The target is thioredoxin from Erysipelotrichaceae.

Target sequence: MIKQVTSNEDFDDIINSNPSVLMEFYASWCPHCKAFYPVLEAASAKLNQEGIVVAQTEIDTFEDIANEYDIQSIPTLTFFKNGSLVAESAGERGEQDVFTFVQDARNEG

Starting minibinder: QRRRRTAREEADVAIWLRRFERILLRILRLAAEVLASRDPEERRNDFRMFLYLARRLYRIAERGPDGEEREVVREVAERARRLEARLRRVVERQ

Folding the sequences together gives this model.
Amino acid sequence: MIKQVTSNEDFDDIINSNPSVLMEFYASWCPHCKAFYPVLEAASAKLNQEGIVVAQTEIDTFEDIANEYDIQSIPTLTFFKNGSLVAESAGERGEQDVFTFVQDARNEG
Amino acid sequence: QRRRRTAREEADVAIWLRRFERILLRILRLAAEVLASRDPEERRNDFRMFLYLARRLYRIAERGPDGEEREVVREVAERARRLEARLRRVVERQ
Repeated sequence: MIKQVTSNEDFDDIINSNPSVLMEFYASWCPHCKAFYPVLEAASAKLNQEGIVVAQTEIDTFEDIANEYDIQSIPTLTFFKNGSLVAESAGERGEQDVFTFVQDARNEG
Repeated sequence: QRRRRTAREEADVAIWLRRFERILLRILRLAAEVLASRDPEERRNDFRMFLYLARRLYRIAERGPDGEEREVVREVAERARRLEARLRRVVERQ
């Protein structure tokens, strides 16, 4: 399951109330983001079983949040541990590469 | 009268200038793609990414440390605003 961020407060709640969050930054008009959605959705089921919340933030709607994390391309995956950004990776990728990113990010810190 | 900057103040200016420069280079590359593209949908999407980054460029220019660099950065941002207007006309002629 992919949670859709609905407000600035919702974003803060998601990253601060959950120990591990995989957050995608995307835009609804972006073809690479559209192609990536089914990949991320498939990955989210297994990640949820491992206690990882998977969420999305739309960069035009939440420009302030995207600016705070200096998002300069989309789609971009970010990983939050206990509310802190610990890893970021830009680009569309396959499901296994999503798992690899998450595994590496969980070991960062 | 201008006070001599501390090393920390100089580092802050340098960080701000580097951030501005990186975004400027990205938007110039996107502008070239908008102008070169022959696919209207691709052109519109490149322009949307340009707009997203340009708004950040303008915000960075408005919020920098006081000093002569701020005036130069604001002038460059104003030229970027004119480039935006030109690109918008190109995209809308489709």

All structures and binding outcomes here are computed, not measured.

Round 1 makes the change Met49Leu in the binder's second helix, where methionine rests against the target's loop residues Trp29, Ser73 and Ile74. Predicted affinity decreases. Leucine only grazes Trp29 and the target's Gln72, probably because its shorter, branched side chain lacks methionine's reach.

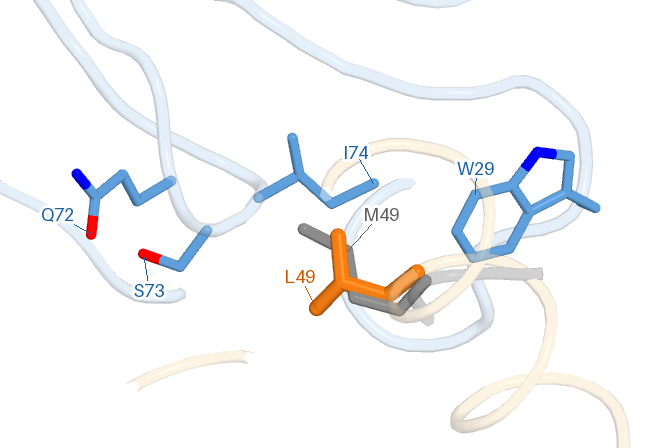
Met49Leu beside target Trp29, Gln72, Ser73 and Ile74, with the old side chain gray, the new one orange and target residues blue. The close-ups each come from a single predicted structure, whose polar contacts are dashed; the text goes by what most predictions agree on, which may be fewer bonds.

Round 2 pairs Tyr52His with Arg55Gln. The tyrosine touches target Ile59 and Ala66 and hydrogen-bonds to the Ile71 backbone, while the arginine forms salt bridges with target Asp60 and Glu63. By the model, this design is less likely to bind. It has no reliable placement, and either lost nonpolar surface or lost charge could be responsible.

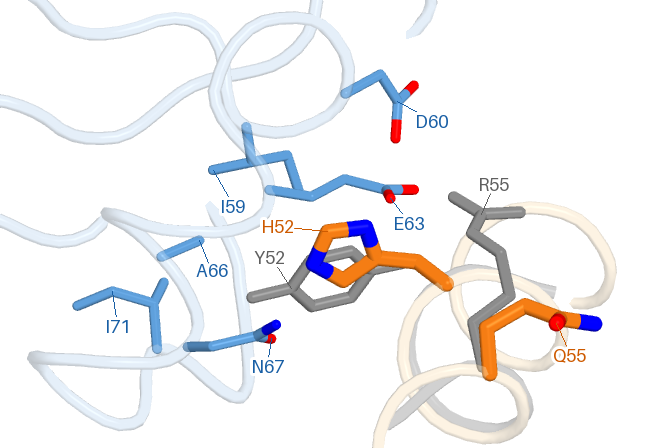
Tyr52His and Arg55Gln near target Ile59, Asp60, Glu63, Ala66 and Ile71.

Round 3 tries Arg56Gln, replacing a second-helix arginine that pairs with target Asp70 and hydrogen-bonds to Asn67 and the Ile71 backbone. The modelled interface improves, and this becomes the baseline. Glutamine simply leans on Asn67, but the binder's Arg19 now bonds to Asp70 and the Asn67 backbone. Removing one arginine may make room for a better-placed one.

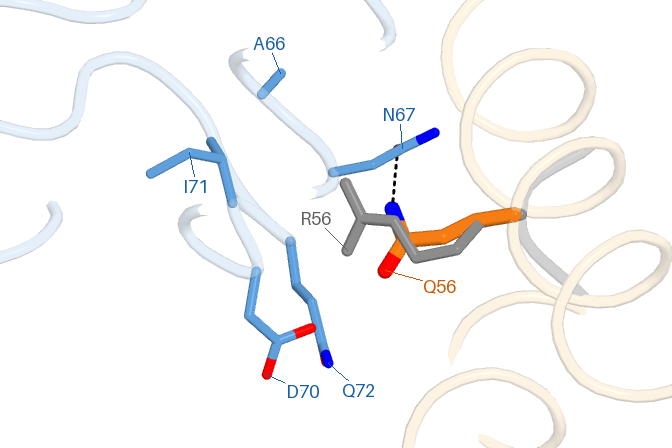
Arg56Gln near target Asn67, Asp70 and Ile71.

Round 4 applies Arg19Asp to that first-helix partner of target Asn67 and Asp70. Predicted affinity decreases sharply, and no dependable binding arrangement emerges. A likely reason is that attraction to Asp70 turns into repulsion.

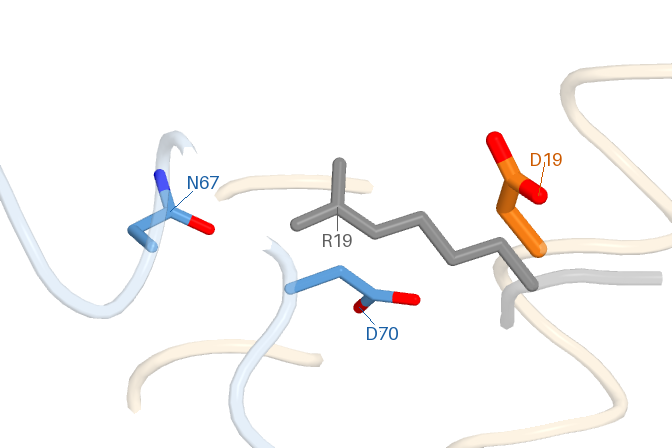
Arg19Asp beside target Asn67 and Asp70.

Round 5 combines Arg19Tyr, Ile23Val and Arg55Glu. On the target, the first position contacts Asn67 and Asp70, the second Gln72, and the third Asp60 and Glu63. The model finds binding far less likely and cannot settle on a placement. Losing two positive charges opposite acidic residues is a plausible cause, though the changes cannot be separated.

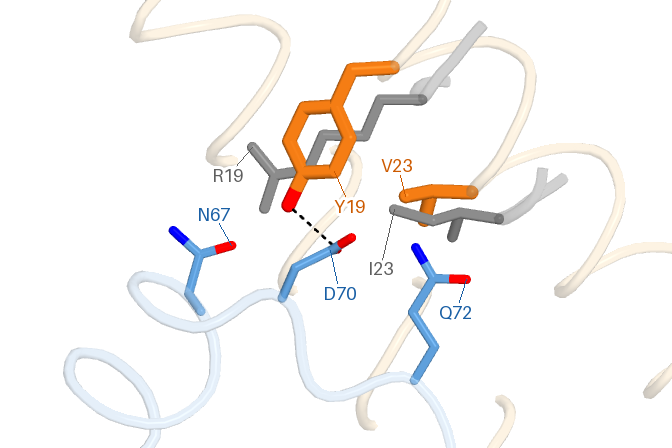
Arg19Tyr and Ile23Val near target Asn67, Asp70 and Gln72.

Round 6 introduces Arg26Gly in the first helix, removing a side chain that lies against target Gln72 and hydrogen-bonds to its backbone. Predicted affinity is about the same, so the baseline stays. Glycine makes no lasting contact, but binder Tyr52 and Gln56 gain contacts with target Ile71, which may compensate.

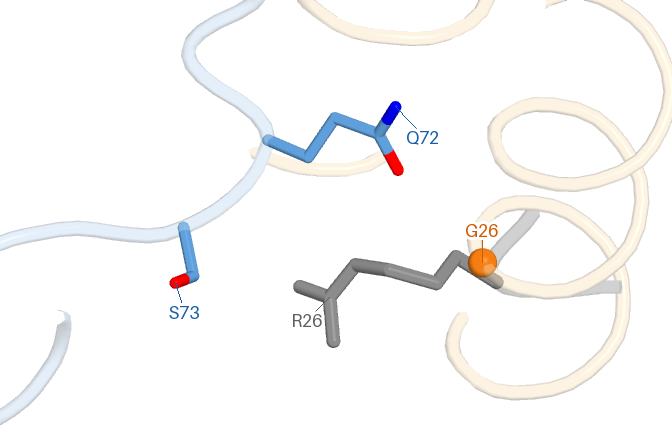
Arg26Gly beside target Gln72 and Ser73.

Round 7 brings Tyr52Trp and Ile60His. The tyrosine touches target Ile59, Glu63, Ala66 and the Ile71 backbone, while the binder's Ile60 has no consistent partner. Predicted affinity increases, and both changes are carried forward. Tryptophan keeps the packing and hydrogen-bonds to the backbone of Ile59 instead of Ile71, while binder Gln56 gains a hydrogen bond to Glu63. Histidine makes no steady contact, so the larger ring is the likelier contributor, although it is not tested alone.

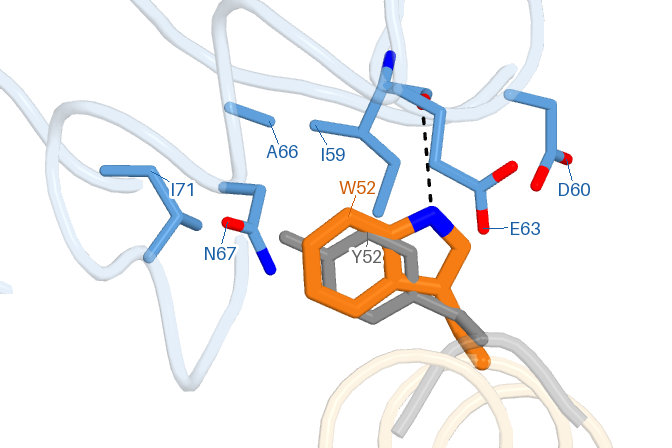
Tyr52Trp among target Ile59, Glu63, Ala66 and Ile71.

Round 8 tests Glu41Met and Leu53Phe, at second-helix positions touching target Pro31 and Gln72, respectively. The modelled interface deteriorates badly. Both new residues keep those partners, but binder Arg19 loses part of its hold on target Asn67 and Asp70, and binder Met49 leaves target Ser73. The bulky ring may nudge the binder out of position, though Glu41Met could also contribute.

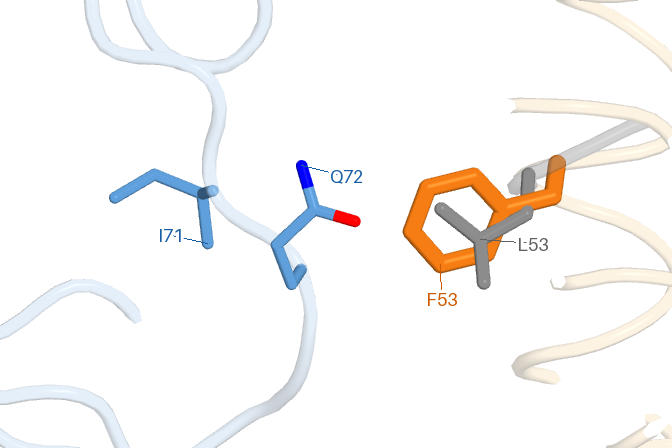
Leu53Phe beside target Ile71 and Gln72.

Round 9 changes only the leucine resting on target Gln72, with Leu53Lys. The design is much less likely to bind, by the model, and has no trustworthy pose. A long, charged side chain may be hard to accommodate where compact leucine sits.

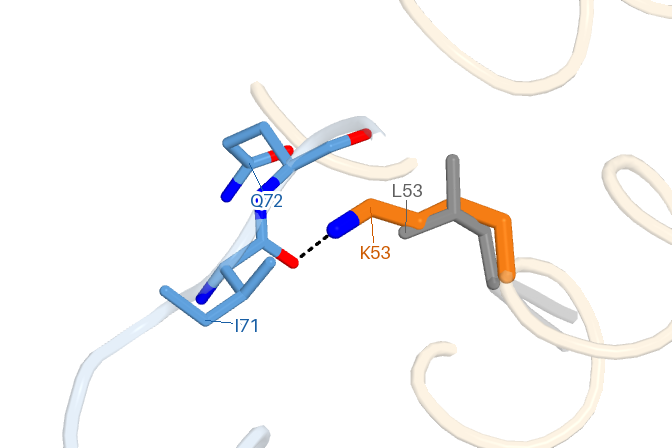
Leu53Lys near target Ile71 and Gln72.

Round 10 makes Leu53Arg at the same contact with target Gln72. Predicted affinity decreases steeply, again without a reliable pose. Phenylalanine, lysine and arginine all extend farther than leucine, which suggests that space here is limited.

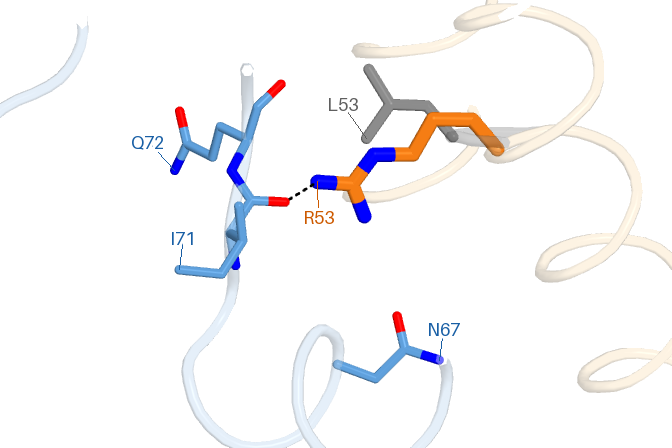
Leu53Arg near target Asn67, Ile71 and Gln72.

Round 11 tries Glu21Ile, at a first-helix position with no regular target contact. The modelled interface is essentially unchanged, and the change is not kept. Isoleucine finds no partner either, presumably explaining the indifference.

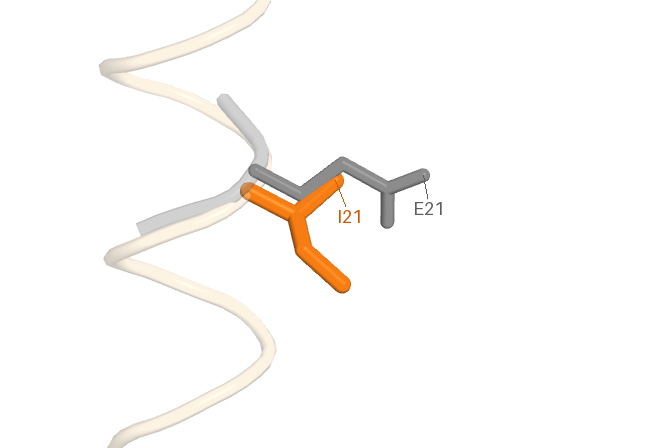
Glu21Ile, with no target residue close enough to show.

Round 12 joins Arg22Tyr and Ile23Ala. The arginine forms a salt bridge with target Asp70, and the isoleucine brushes Asp70 and Gln72. Binding becomes far less likely, by the model. Neither replacement engages the target, and binder Arg19 and Gln56 lose their hydrogen bonds to target Asn67. The old pair may help hold this polar network in place.

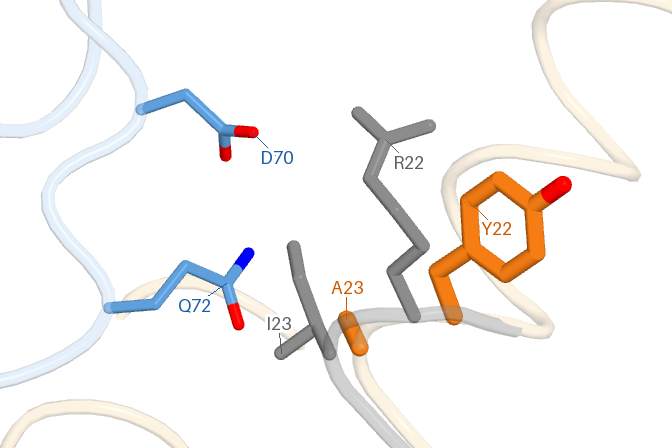
Arg22Tyr and Ile23Ala beside target Asp70 and Gln72.

Round 13 combines Ile23Asn, at that light contact with target Asp70 and Gln72, and Arg55Lys, at the salt bridges to target Asp60 and Glu63. The modelled interface deteriorates. Asparagine adds a hydrogen bond to Gln72, but lysine retains only Glu63. Arginine's broad charged tip may span the two acids better, though neither change is isolated.

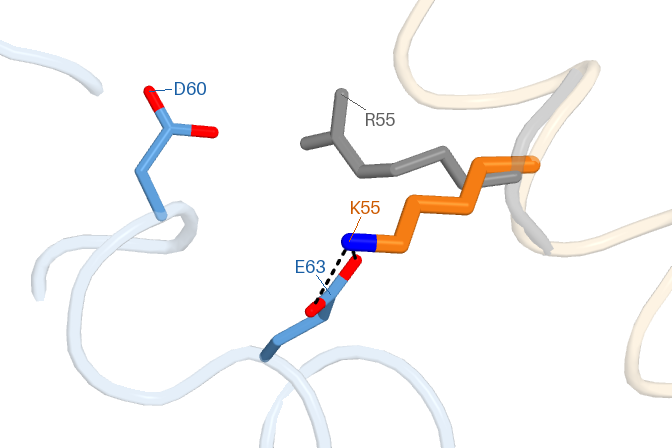
Arg55Lys beside target Asp60 and Glu63.

Round 14 makes Arg59Lys, where the binder's arginine pairs with Glu63 and Asp64 on a target helix. Predicted affinity holds roughly steady, and the baseline is retained. Lysine keeps only the Glu63 bridge, suggesting that the link to Asp64 matters little.

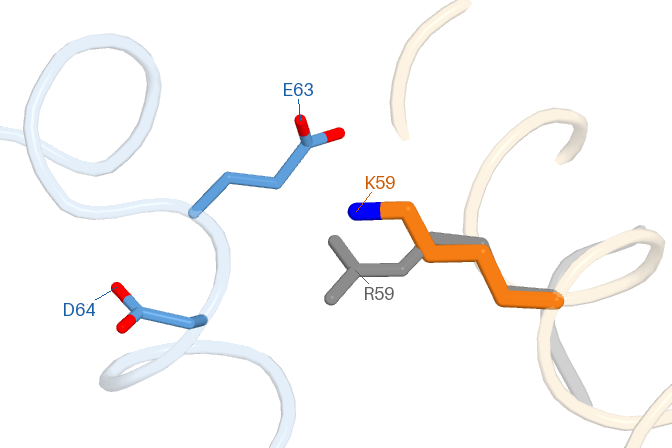
Arg59Lys beside target Glu63 and Asp64.

Round 15 applies Arg55Pro to the binder's link with target Asp60 and Glu63. There is a large decrease in predicted affinity. Proline has no stable target contact, and binder Gln56 also lets go of Glu63. Besides removing the charge, proline probably distorts the helix, since it cannot donate a backbone hydrogen bond.

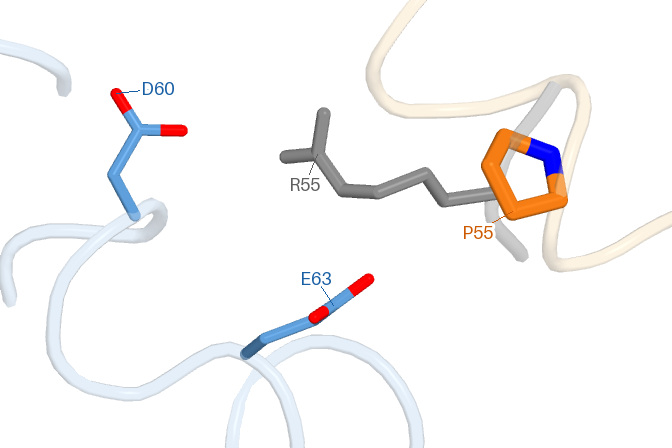
Arg55Pro near target Asp60 and Glu63.

Round 16 introduces Ile23Lys, Asn45Phe and Glu78Ala. The isoleucine skims target Asp70 and Gln72, the asparagine touches target Pro31, and the third-helix glutamate has no steady partner. The modelled interface improves, and all three enter the baseline. Lysine forms a salt bridge with Asp70 and a hydrogen bond to target Asn67, phenylalanine covers target Trp29, Cys30, Pro31 and Ile74, and alanine stays uninvolved. Both the added charge pairing and the burial of a nonpolar patch could explain the gain.

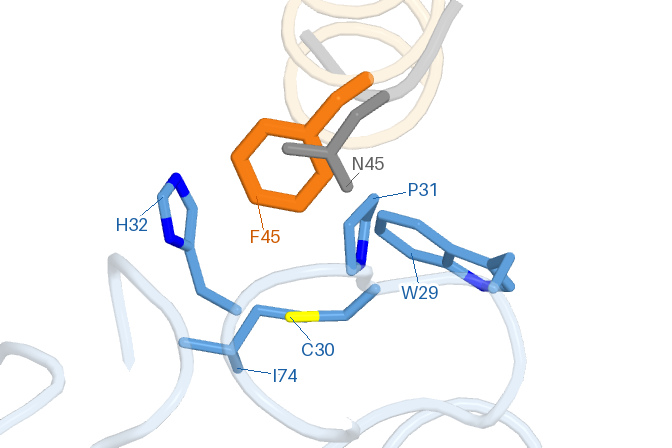
Asn45Phe among target Trp29, Cys30, Pro31 and Ile74.

Round 17 tests Arg43Lys, Met49Phe and His60Val. Of the old residues, only methionine consistently meets the target, at Trp29, Ser73 and Ile74. Predicted affinity decreases. Phenylalanine keeps those partners and adds target Ile59 and Gln72, valine grazes target Asn67, and lysine remains unengaged. However, binder Arg22 and Leu53 lose their packing against Gln72, so the ring may be displacing useful neighbors.

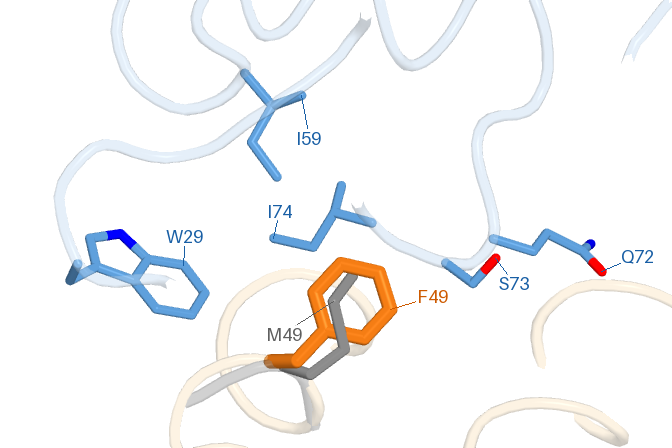
Met49Phe among target Trp29, Ile59, Gln72, Ser73 and Ile74.

The best design is the one from round 16, carrying Ile23Lys, Asn45Phe, Tyr52Trp, Arg56Gln, Ile60His and Glu78Ala. Its interface is modelled with confidence, and its predicted affinity is far higher than at the start.

Final sequence: QRRRRTAREEADVAIWLRRFERKLLRILRLAAEVLASRDPEERRFDFRMFLWLARQLYRHAERGPDGEEREVVREVAARARRLEARLRRVVERQ

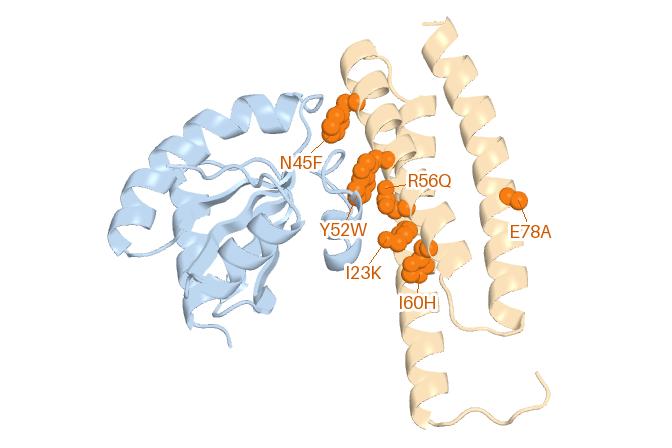
The final complex, with the target pale blue, the binder pale orange and side chains that differ from the start as orange spheres.

The predictions favor a binder with well-fitted nonpolar contacts flanked by positive charge. On the second helix, that means aromatic Phe45 and flexible Met49 over the target's Trp29 and Ile74, Trp52 against target Ile59 and Ala66, and compact Leu53 on target Gln72. The first helix's Arg19, Arg22 and Lys23 surround target Asp70, while binder Arg55, Arg59 and Arg63 meet the target's acidic Glu63 and Asp64. Support for Lys23, Phe45 and Trp52 comes only from combined changes.

Positive charge is not favored everywhere: neutral glutamine is predicted to beat arginine at binder position 56. The model also argues against acidic residues facing the target's acids, proline at binder position 55, longer side chains at 53, and leucine or possibly phenylalanine at 49.